An exposed strand edge poses a mixed chemical problem: its backbone needs hydrogen-bond partners in the right register, while the side chains around it may be greasy, polar or charged. The site on this target, a CHAP domain-containing protein from Bacteroidota, was of that kind, with methionines, threonines and lysines lying near a set of largely polar loops.

Target sequence: MKRIIFITTLLIMSIFSLTSKGQTLPPLNQKIVDYVKTVIGKKVDRGECWDLANRALTDNKAEWDGEYKYGTLLNPKKDEILPGDIIQFEKVKVVFKVGNTTTTEMMPHHTAIVYRVIEAGTYELAHQNTGFSGRKVGLSEFNLNNMVKGKIYFYRPEYKK

Starting design, an 86-residue minibinder: EEELSEEELEERKEEIERLLEELVEEFEIDEDKADKLKEELEKLFEENGGNFSEDDLLDFFLDRFDEYSKRGREFGYLFRFPEKNQ

A model of the two together, with the target as the first chain:
């Protein structure tokens, strides 16, 4: 009886996930998300955070400066952030609570790919060279409201013009 | 301004210096730059009378990251500090 109840609960949660969103991404954003799917749990190039973005952009023939300006700079107050967008963190400190526990994260200079948008300002990020994933691509949640210090830059990848 | 015993000050200093050593290792900071960071940290610790927390160290480190990173902005890292109970 308990096992049947657990199975039913898991199925209901799966159904909610499947109905969350079906949207058309810009073609390059979709290609970047598709690339990220193939490398979750794996080491990309040197295992640096920048390497993930570099490989995703380069293999999909994006046009960018080859450094830290990964595409068109977005204004998150005006522009919708999409899966496949790229984030650069500069001198960022994040503080959040889980129950009665406070966690601090630090990203002095870090690059991530938006893998999924949970809601405006809350993203699931793909990145590597992190404390939890090491030099392999891992996923983590990031919430803009938890940022207490630093600067964050969002980029829309672009094809050559 | 709270006054700490000499023993309490030394314990706090050792904790802060150990955390800095972890940051130096994690971010692969060159030895000469790490030495400069240690000197600056000791000076700030003394100037504040030992009123210098781990959170203050993180701000110190972040504010100076561009000066001591191996190649400026080439390396990145997400570092999570141990969780603290409320």
């Amino acid at each position: 009886m308990k096992r049947i109840i657990f199975i039913t609960t898991l199925l209901i949660m799966s159904i909610f996930s499947l109905t969350s969103k079906g949207q058309t991404l810009p073609p390059l954003n979709q290609k970047i998300v598709d690339y990220v799917k193939t490398v979750i749990g794996k080491k990309v190039d040197r295992g640096e955070c920048w390497d993930l973005a570099n490989r995703a952009l380069t293999d999909n023939k994006a046009e960018w400066d080859g450094e830290y300006k990964y595409g068109t700079l977005l204004n998150p107050k005006k522009d919708e952030i999409l899966p496949g967008d790229i984030i650069q963190f500069e001198k960022v400190k994040v503080v959040f609570k889980v129950g009665n526990t406070t966690t601090t994260e630090m990203m002095p200079h870090h690059t991530a790919i938006v893998y999924r948008v949970i809601e405006a300002g809350t993203y699931e990020l793909a990145h590597q060279n992190t404390g939890f994933s090491g030099r392999k691509v891992g996923l983590s949640e990031f919430n803009l409201n938890n940022m207490v210090k630093g600067k964050i830059y969002f980029y829309r990848p672009e094809y050559k013009k | 301004e709270e006054e700490l015993s000499e023993e309490e000050l030394e314990e706090r200093k050792e904790e802060i210096e150990r955390l800095l050593e972890e940051l130096v290792e994690e971010f692969e900071i060159d030895e000469d730059k790490a030495d400069k960071l240690k000197e600056e940290l000791e000076k700030l610790f003394e100037e504040n009378g030992g009123n210098f927390s781990e959170d203050d160290l993180l701000d110190f480190f972040l504010d100076r990251f561009d000066e001591y990173s191996k190649r400026g902005r080439e390396f990145g890292y997400l570092f999570r500090f141990p969780e603290k109970n409320q």

All structures and binding changes here were predicted by a computational model, and none was measured.

In the starting model, the binder's strand paired with the target strand from Thr102 to Met106. Its first and third helices covered target Met106 and Pro108, acids on the third helix met target Lys91, Lys93 and Lys149, and the loop before the binder's strand reached target Tyr68, His109 and Asn129. Each step edited the incumbent, meaning the best binder so far, and was compared with it.

## Step 1: F81L

F81L, in the binder's strand, was predicted to be tolerated. Leucine kept the backbone hydrogen bond and packing with target Thr104 but lost the ring's contact with target Met106. That extra reach appeared dispensable. With nothing gained overall, the starting design remained the incumbent.

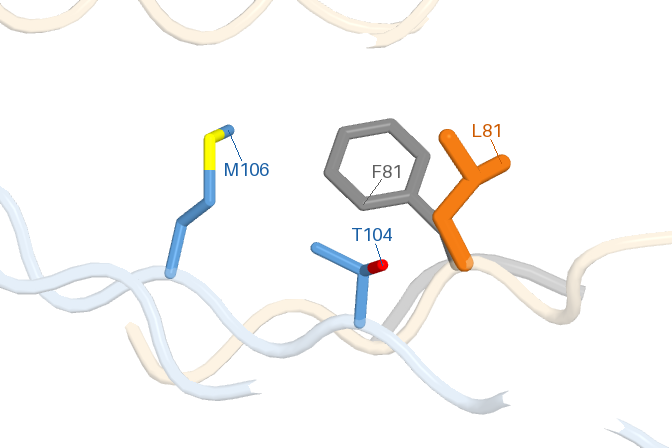
F81L is shown with the old side chain in gray, the new one in orange, and target Thr104 and Met106 in blue. Only one of the repeated predictions is pictured each time, with dashes for its possible hydrogen bonds; some don't hold up in repeat predictions, and the text doesn't count them.

## Step 2: L58M, R73P and Y77V

Combining L58M in the third helix with R73P and Y77V in the loop had a neutral predicted effect. Binder Met58 added contact with target Thr104, and binder Val77 exchanged packing against target Thr130 for a backbone hydrogen bond with target His109. Proline at 73 gave up the salt bridge to target Glu90 and the backbone bonds to target Tyr68 and His109. Gains and losses may have cancelled, and none of the edits was kept.

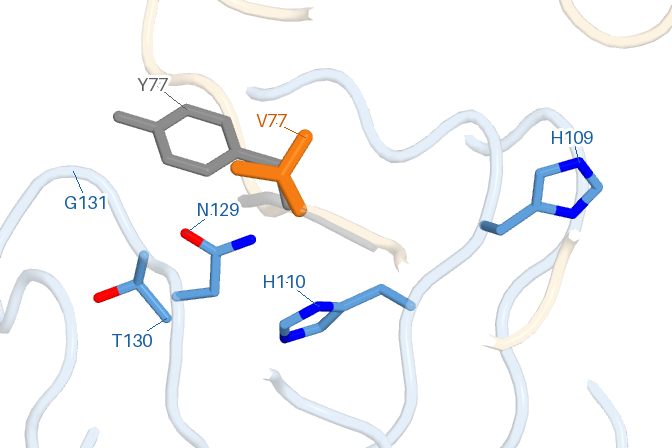
Y77V is shown beside target His109, His110, Asn129, Thr130 and Gly131.

## Step 3: F27R

The predicted effect of F27R, in the first helix, was negative, and the incumbent stood. Phenylalanine had rested against target Met106 and Pro108, whereas arginine found no lasting partner. A charged group is costly to remove from water, which probably made it a poor match for this nonpolar patch.

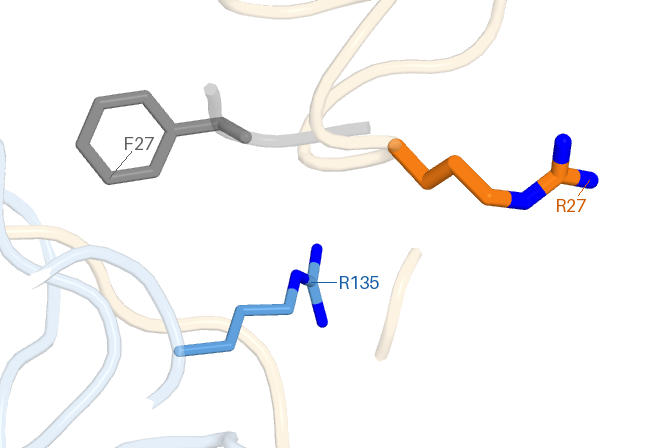
F27R is shown near target Arg135, with the old binder laid onto the new pose.

## Step 4: L23N, F65M and R80Q

Together, the helix edits L23N and F65M and the strand edit R80Q were predicted to be damaging and were dropped. Glutamine replaced the salt bridge to target Glu105 with a hydrogen bond and lost packing against target Thr103. Binder Met65 still met target Pro108, while position 23 lost a marginal contact with target Met106. The missing charge pair was a plausible cause, but asparagine, a poor helix former, could also have unsettled the binder.

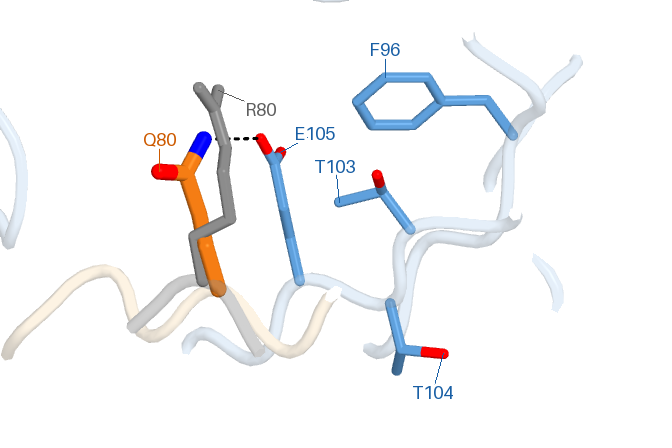
R80Q is shown with target Phe96, Thr103, Thr104 and Glu105.

## Step 5: E26R

E26R reversed a charge on the first helix and was predicted to be tolerated. Neither glutamate nor arginine held a steady contact with the target in this setting, which likely explained the indifference. The incumbent kept its glutamate.

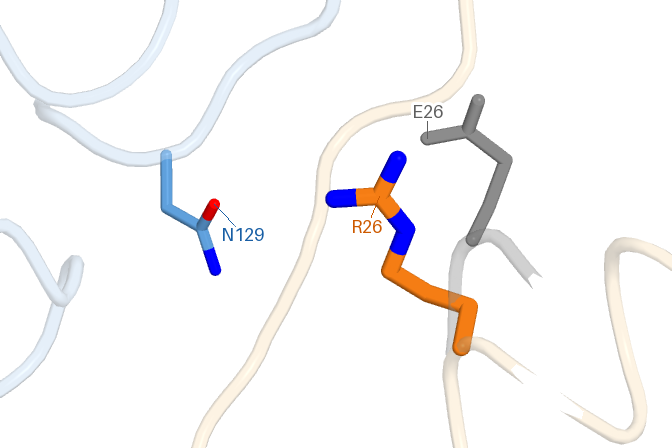
E26R is shown near target Asn129.

## Step 6: F27L, D59E and R80L

For F27L and D59E in the helices, with R80L in the strand, the predicted effect was strongly negative. The variant could not be placed reliably on the target, so its contacts were unknown. The edits shrank a side chain lying over target Met106 and Pro108, lengthened an acid paired with target Lys93, and removed the charge facing target Glu105. Any of these could have contributed, and all were discarded.

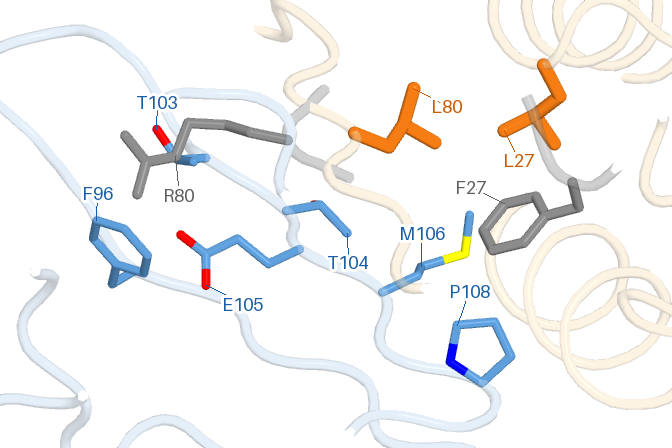
R80L and F27L are shown with target Phe96, Thr103, Thr104, Glu105, Met106 and Pro108.

## Step 7: L23I, L62A and F79L

The helix edits L23I and L62A, joined by F79L in the strand, were predicted to be severely damaging, leaving the incumbent in place. No dependable bound structure emerged. Binder Leu62 had lain among target Lys91, Met106, Pro108 and Lys149, a space that alanine would be too small to fill. Lost packing was a reasonable inference, although this step could not separate the edits.

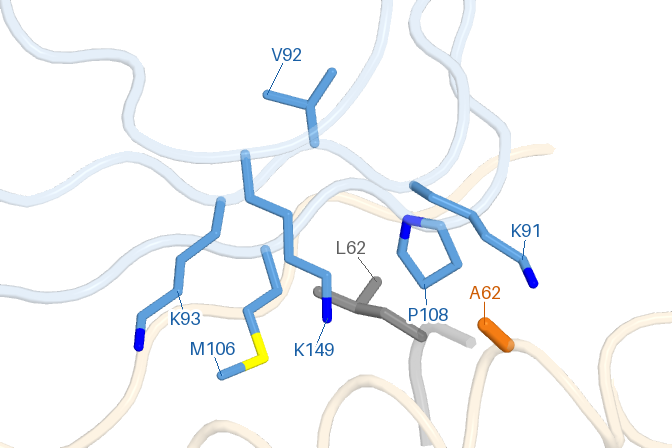
L62A is shown among target Lys91, Val92, Lys93, Met106, Pro108 and Lys149.

## Step 8: E26R, Y77P and L78M

E26R returned alongside Y77P in the loop and L78M at the start of the strand, and the predicted effect was positive. Methionine kept leucine's contacts, reached further to target His110 and Phe132, and added a backbone hydrogen bond with target Asn129. Binder Pro77 only grazed the surface, where tyrosine had packed against target Asn129 and Thr130, but neighbouring binder Gly76 gained a backbone bond to target His110. Binder Phe27 and Phe61 lost contact with target Met106.

Flexible methionine may have fitted better among the target's rings, and proline may have steadied the approach to the strand. Since E26R alone had been neutral, those edits were the likelier contributors, but neither was isolated. All three were carried into the new incumbent.

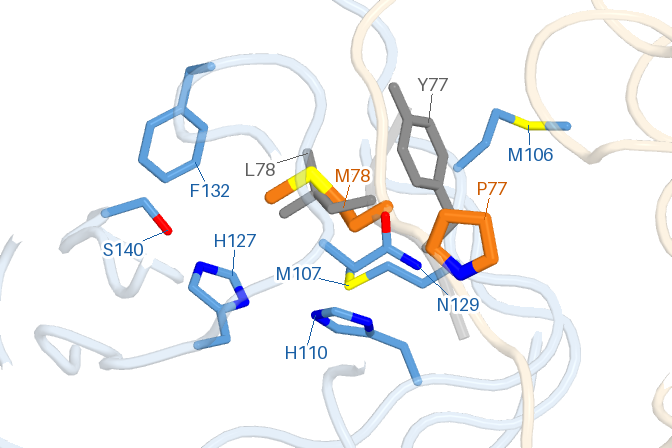
L78M and Y77P are shown with target Met106, Met107, His110, His127, Asn129 and Phe132.

## Step 9: P82I

P82I, in the binder's strand, was predicted to be advantageous and joined the incumbent. Proline had only brushed target Thr102, whereas isoleucine packed against target Thr101 and Thr103. Further along, binder Asn85 gained packing and a backbone hydrogen bond with target Asn100, and binder Arg73 reached target Trp50. Binder Met78 gave up its contacts with target His110 and Gly131.

Isoleucine favors an extended backbone and can cover threonine methyl groups, while proline tends to interrupt strands. The benefit may therefore have come from both packing and a more regular strand.

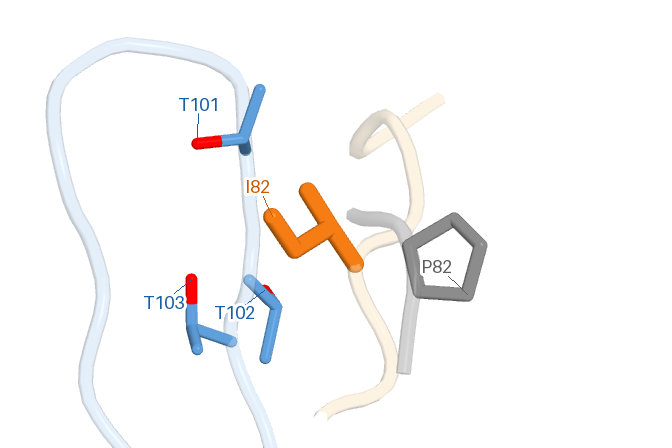
P82I is shown against target Thr101, Thr102 and Thr103.

## Step 10: F75S

The loop edit F75S had a negative predicted effect and was not kept. Phenylalanine had made only glancing contacts, while serine hydrogen-bonded to target Thr111, packed against target His109 and bonded through its backbone to target Tyr68. Those gains did not explain the result. The cost may have arisen nearby, where binder Arg73 lost packing with target Glu67 and Tyr68, and binder Glu74 with target Trp50.

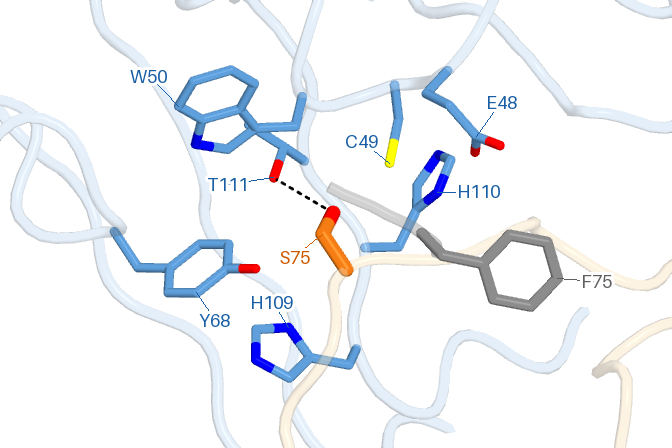
F75S is shown with target Glu48, Cys49, Trp50, Tyr68, His109, His110 and Thr111.

## Step 11: G76E, F81K and E83F

G76E in the loop, with F81K and E83F in the strand, was predicted to be highly damaging. In the incumbent, which stayed, these positions made backbone hydrogen bonds to target His110, Thr104 and Thr102, respectively. The variant's placement was too uncertain to show what replaced them. The loop may have needed glycine's small size and flexibility, but the strand edits could equally have been responsible.

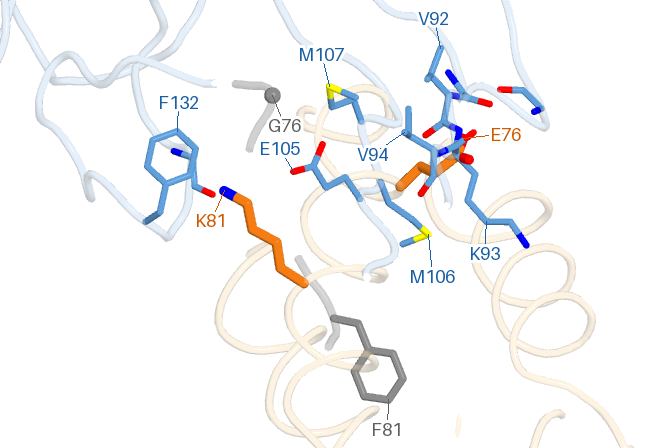
G76E and F81K are shown with the variant laid onto the earlier design's pose, near target residues including Lys93, Glu105, Met106 and Phe132.

## Step 12: F79L

Made alone, the strand edit F79L had a negative predicted effect and was set aside. Leucine preserved the backbone hydrogen bond with target Met106 but no longer packed against that residue. Aromatic rings associate favorably with methionine's polarizable sulfur, and the smaller aliphatic side chain seemed an incomplete substitute.

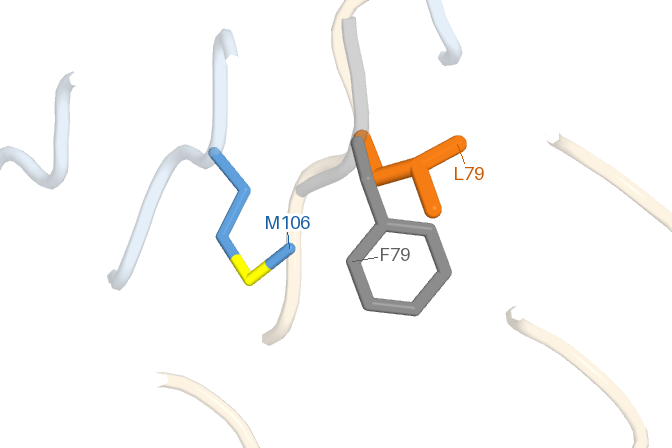
F79L is shown beside target Met106.

## Step 13: L62I, E74Y and N85D

L62I in the third helix, E74Y in the loop and N85D in the tail were predicted to be tolerated together, and the incumbent was unchanged. Isoleucine still covered target Met106 and Pro108, trading target Lys93 for Lys149. Tyrosine surrendered the salt bridge to target Arg46, while aspartate formed one with target Lys97. Position 62 appeared to accept a different shape of similar nonpolar bulk, at least in this combination.

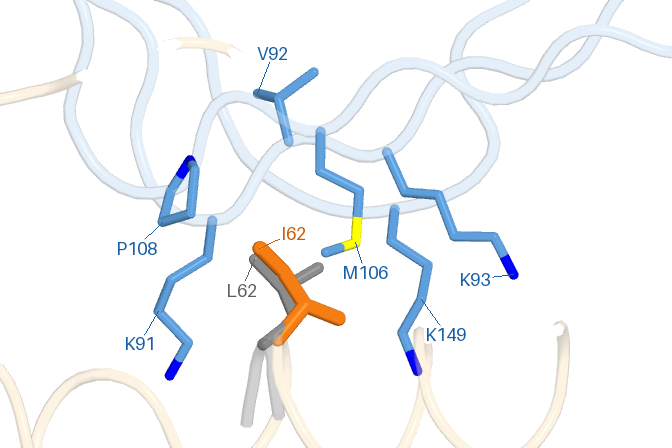
L62I is shown among target Lys91, Val92, Lys93, Met106, Pro108 and Lys149.

## Step 14: F79Q

With F79Q in the strand, the predicted effect was strongly negative. Glutamine lost both the packing and the backbone hydrogen bond with target Met106, leaving a faint contact with target Glu105. Leucine had kept that bond and cost less, suggesting that a nonpolar side chain here helped hold the strands together. The incumbent retained phenylalanine.

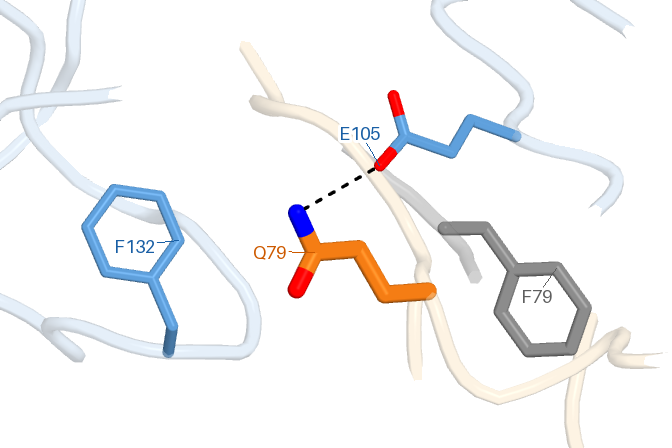
F79Q is shown near target Glu105 and Phe132, with the old binder laid onto the new pose.

## Step 15: N85D

On its own, the tail edit N85D left predicted binding essentially unchanged and was not adopted. Aspartate kept the hydrogen bonds with target Asn100 and Thr102, lost packing against target Thr101 and added a salt bridge to target Lys97. A charge pair near a chain end may barely have repaid the water it displaced.

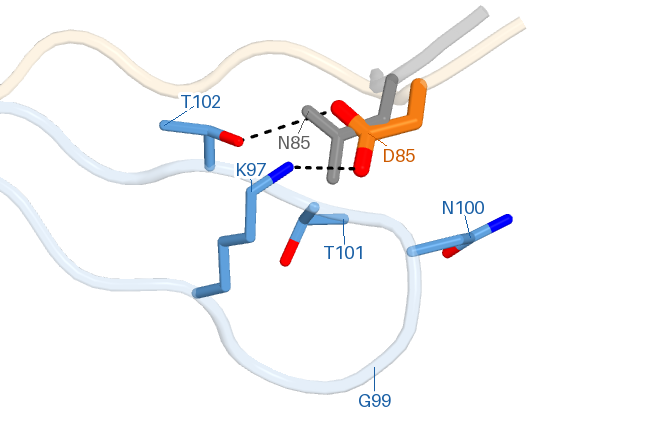
N85D is shown with target Lys97, Gly99, Asn100, Thr101 and Thr102.

## Step 16: D59F

D59F, on the third helix, was predicted to be very damaging and was rejected. The salt bridge to target Lys93 vanished, and phenylalanine made no stable contact in return. Binder Leu58 also lost its packing against target Thr104. The acid may have helped position the helix, a role that nonpolar bulk did not fill.

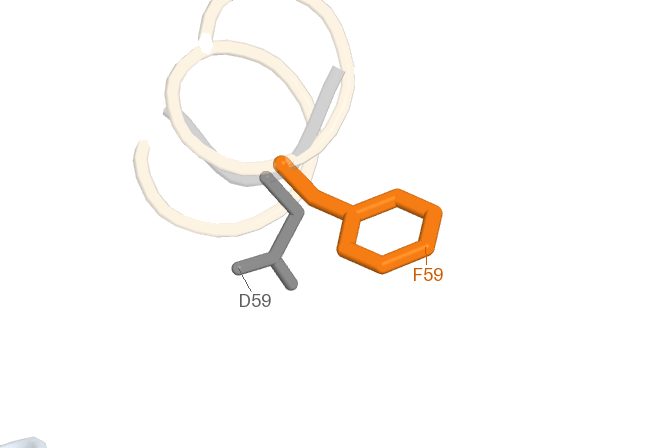
D59F is shown with the old binder laid onto the new pose and no target residue close enough to draw.

## Step 17: L62D

The predicted effect of L62D, on the same helix, was sharply negative, so leucine stayed. Aspartate retained contact with target Lys91 but lost target Lys93, Met106 and Pro108. Despite the surrounding lysines, this position seemed to need nonpolar bulk, consistent with isoleucine appearing in a tolerated combination and alanine in a damaging one.

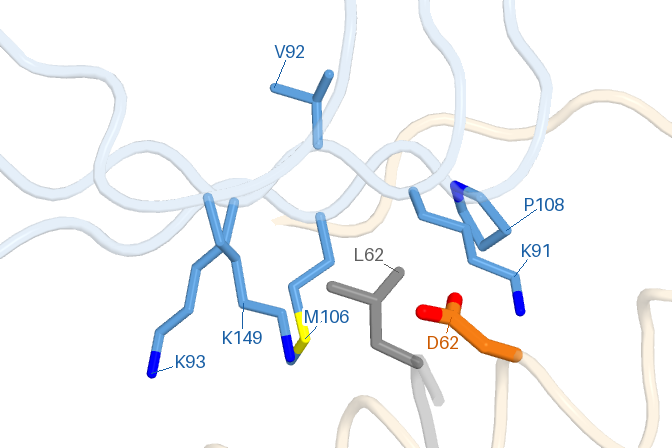
L62D is shown among target Lys91, Val92, Lys93, Met106, Pro108 and Lys149.

## Step 18: E74Y

The loop edit E74Y, taken alone, was predicted to be tolerated but did not displace the incumbent. Tyrosine kept contact with target Trp50 and exchanged the salt bridge to target Arg46 for packing and a backbone hydrogen bond with target Tyr68. Binder Arg73 lost its own bond to that tyrosine and its packing against target Trp50 and Glu67, so the loop seemed to have redistributed its contacts without net benefit.

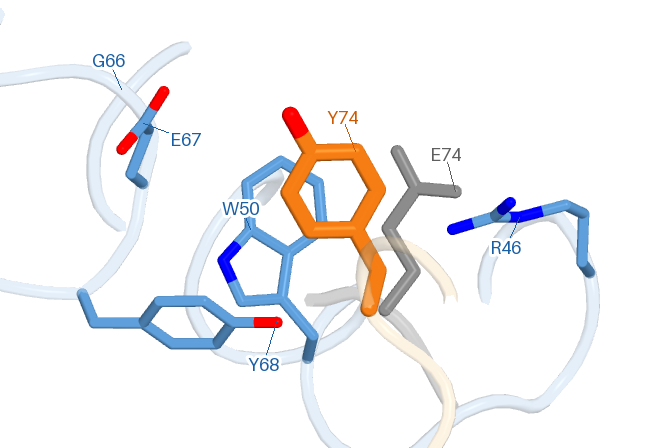
E74Y is shown with target Arg46, Trp50, Gly66, Glu67 and Tyr68.

## The resulting design and what the target favored

The best design was the incumbent from step 9, carrying E26R, Y77P, L78M and P82I. Its predicted binding was far better than that of the start, and its interface was modelled with confidence.

Final sequence: EEELSEEELEERKEEIERLLEELVERFEIDEDKADKLKEELEKLFEENGGNFSEDDLLDFFLDRFDEYSKRGREFGPMFRFIEKNQ

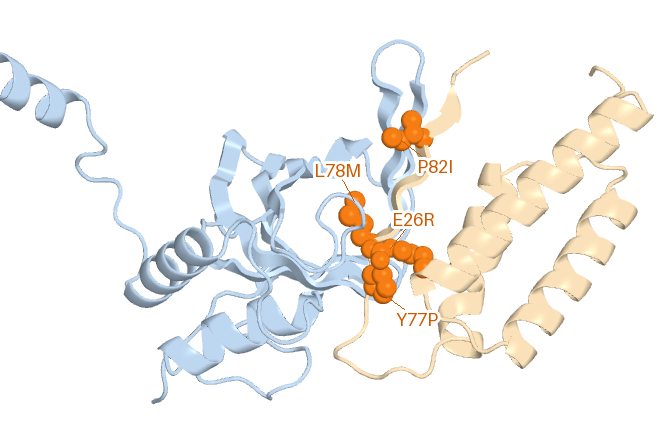
The whole final complex is shown with the target in pale blue, the binder in pale orange, and the side chains that differ from the start as orange spheres.

The predictions favored nonpolar cover over target Met106 and Pro108, supplied by phenylalanine at binder positions 27 and 79 and by leucine, or possibly isoleucine, at 62. Around that patch they favored complementary charge, most clearly binder Asp59 against target Lys93. Binder Asp55, Asp63 and Asp66 also paired with target lysines but were never edited, and binder Arg80, facing target Glu105, was changed only within damaging combinations.

Along the strand, the predictions favored continuous backbone pairing, with binder Ile82 against target Thr101 and Thr103. Binder Pro77, Met78 and Arg26 were supported only as a group, and all met target Asn129 in the final model. Binder positions 74, 81 and 85 offered some latitude, accepting tyrosine, leucine and aspartate, respectively.

The changes to avoid, by these predictions, were charged or polar replacements at binder positions 27, 62 and 79, a smaller side chain at 79, an aromatic ring in place of the acid at 59, serine at 75, and a return to proline within the paired strand.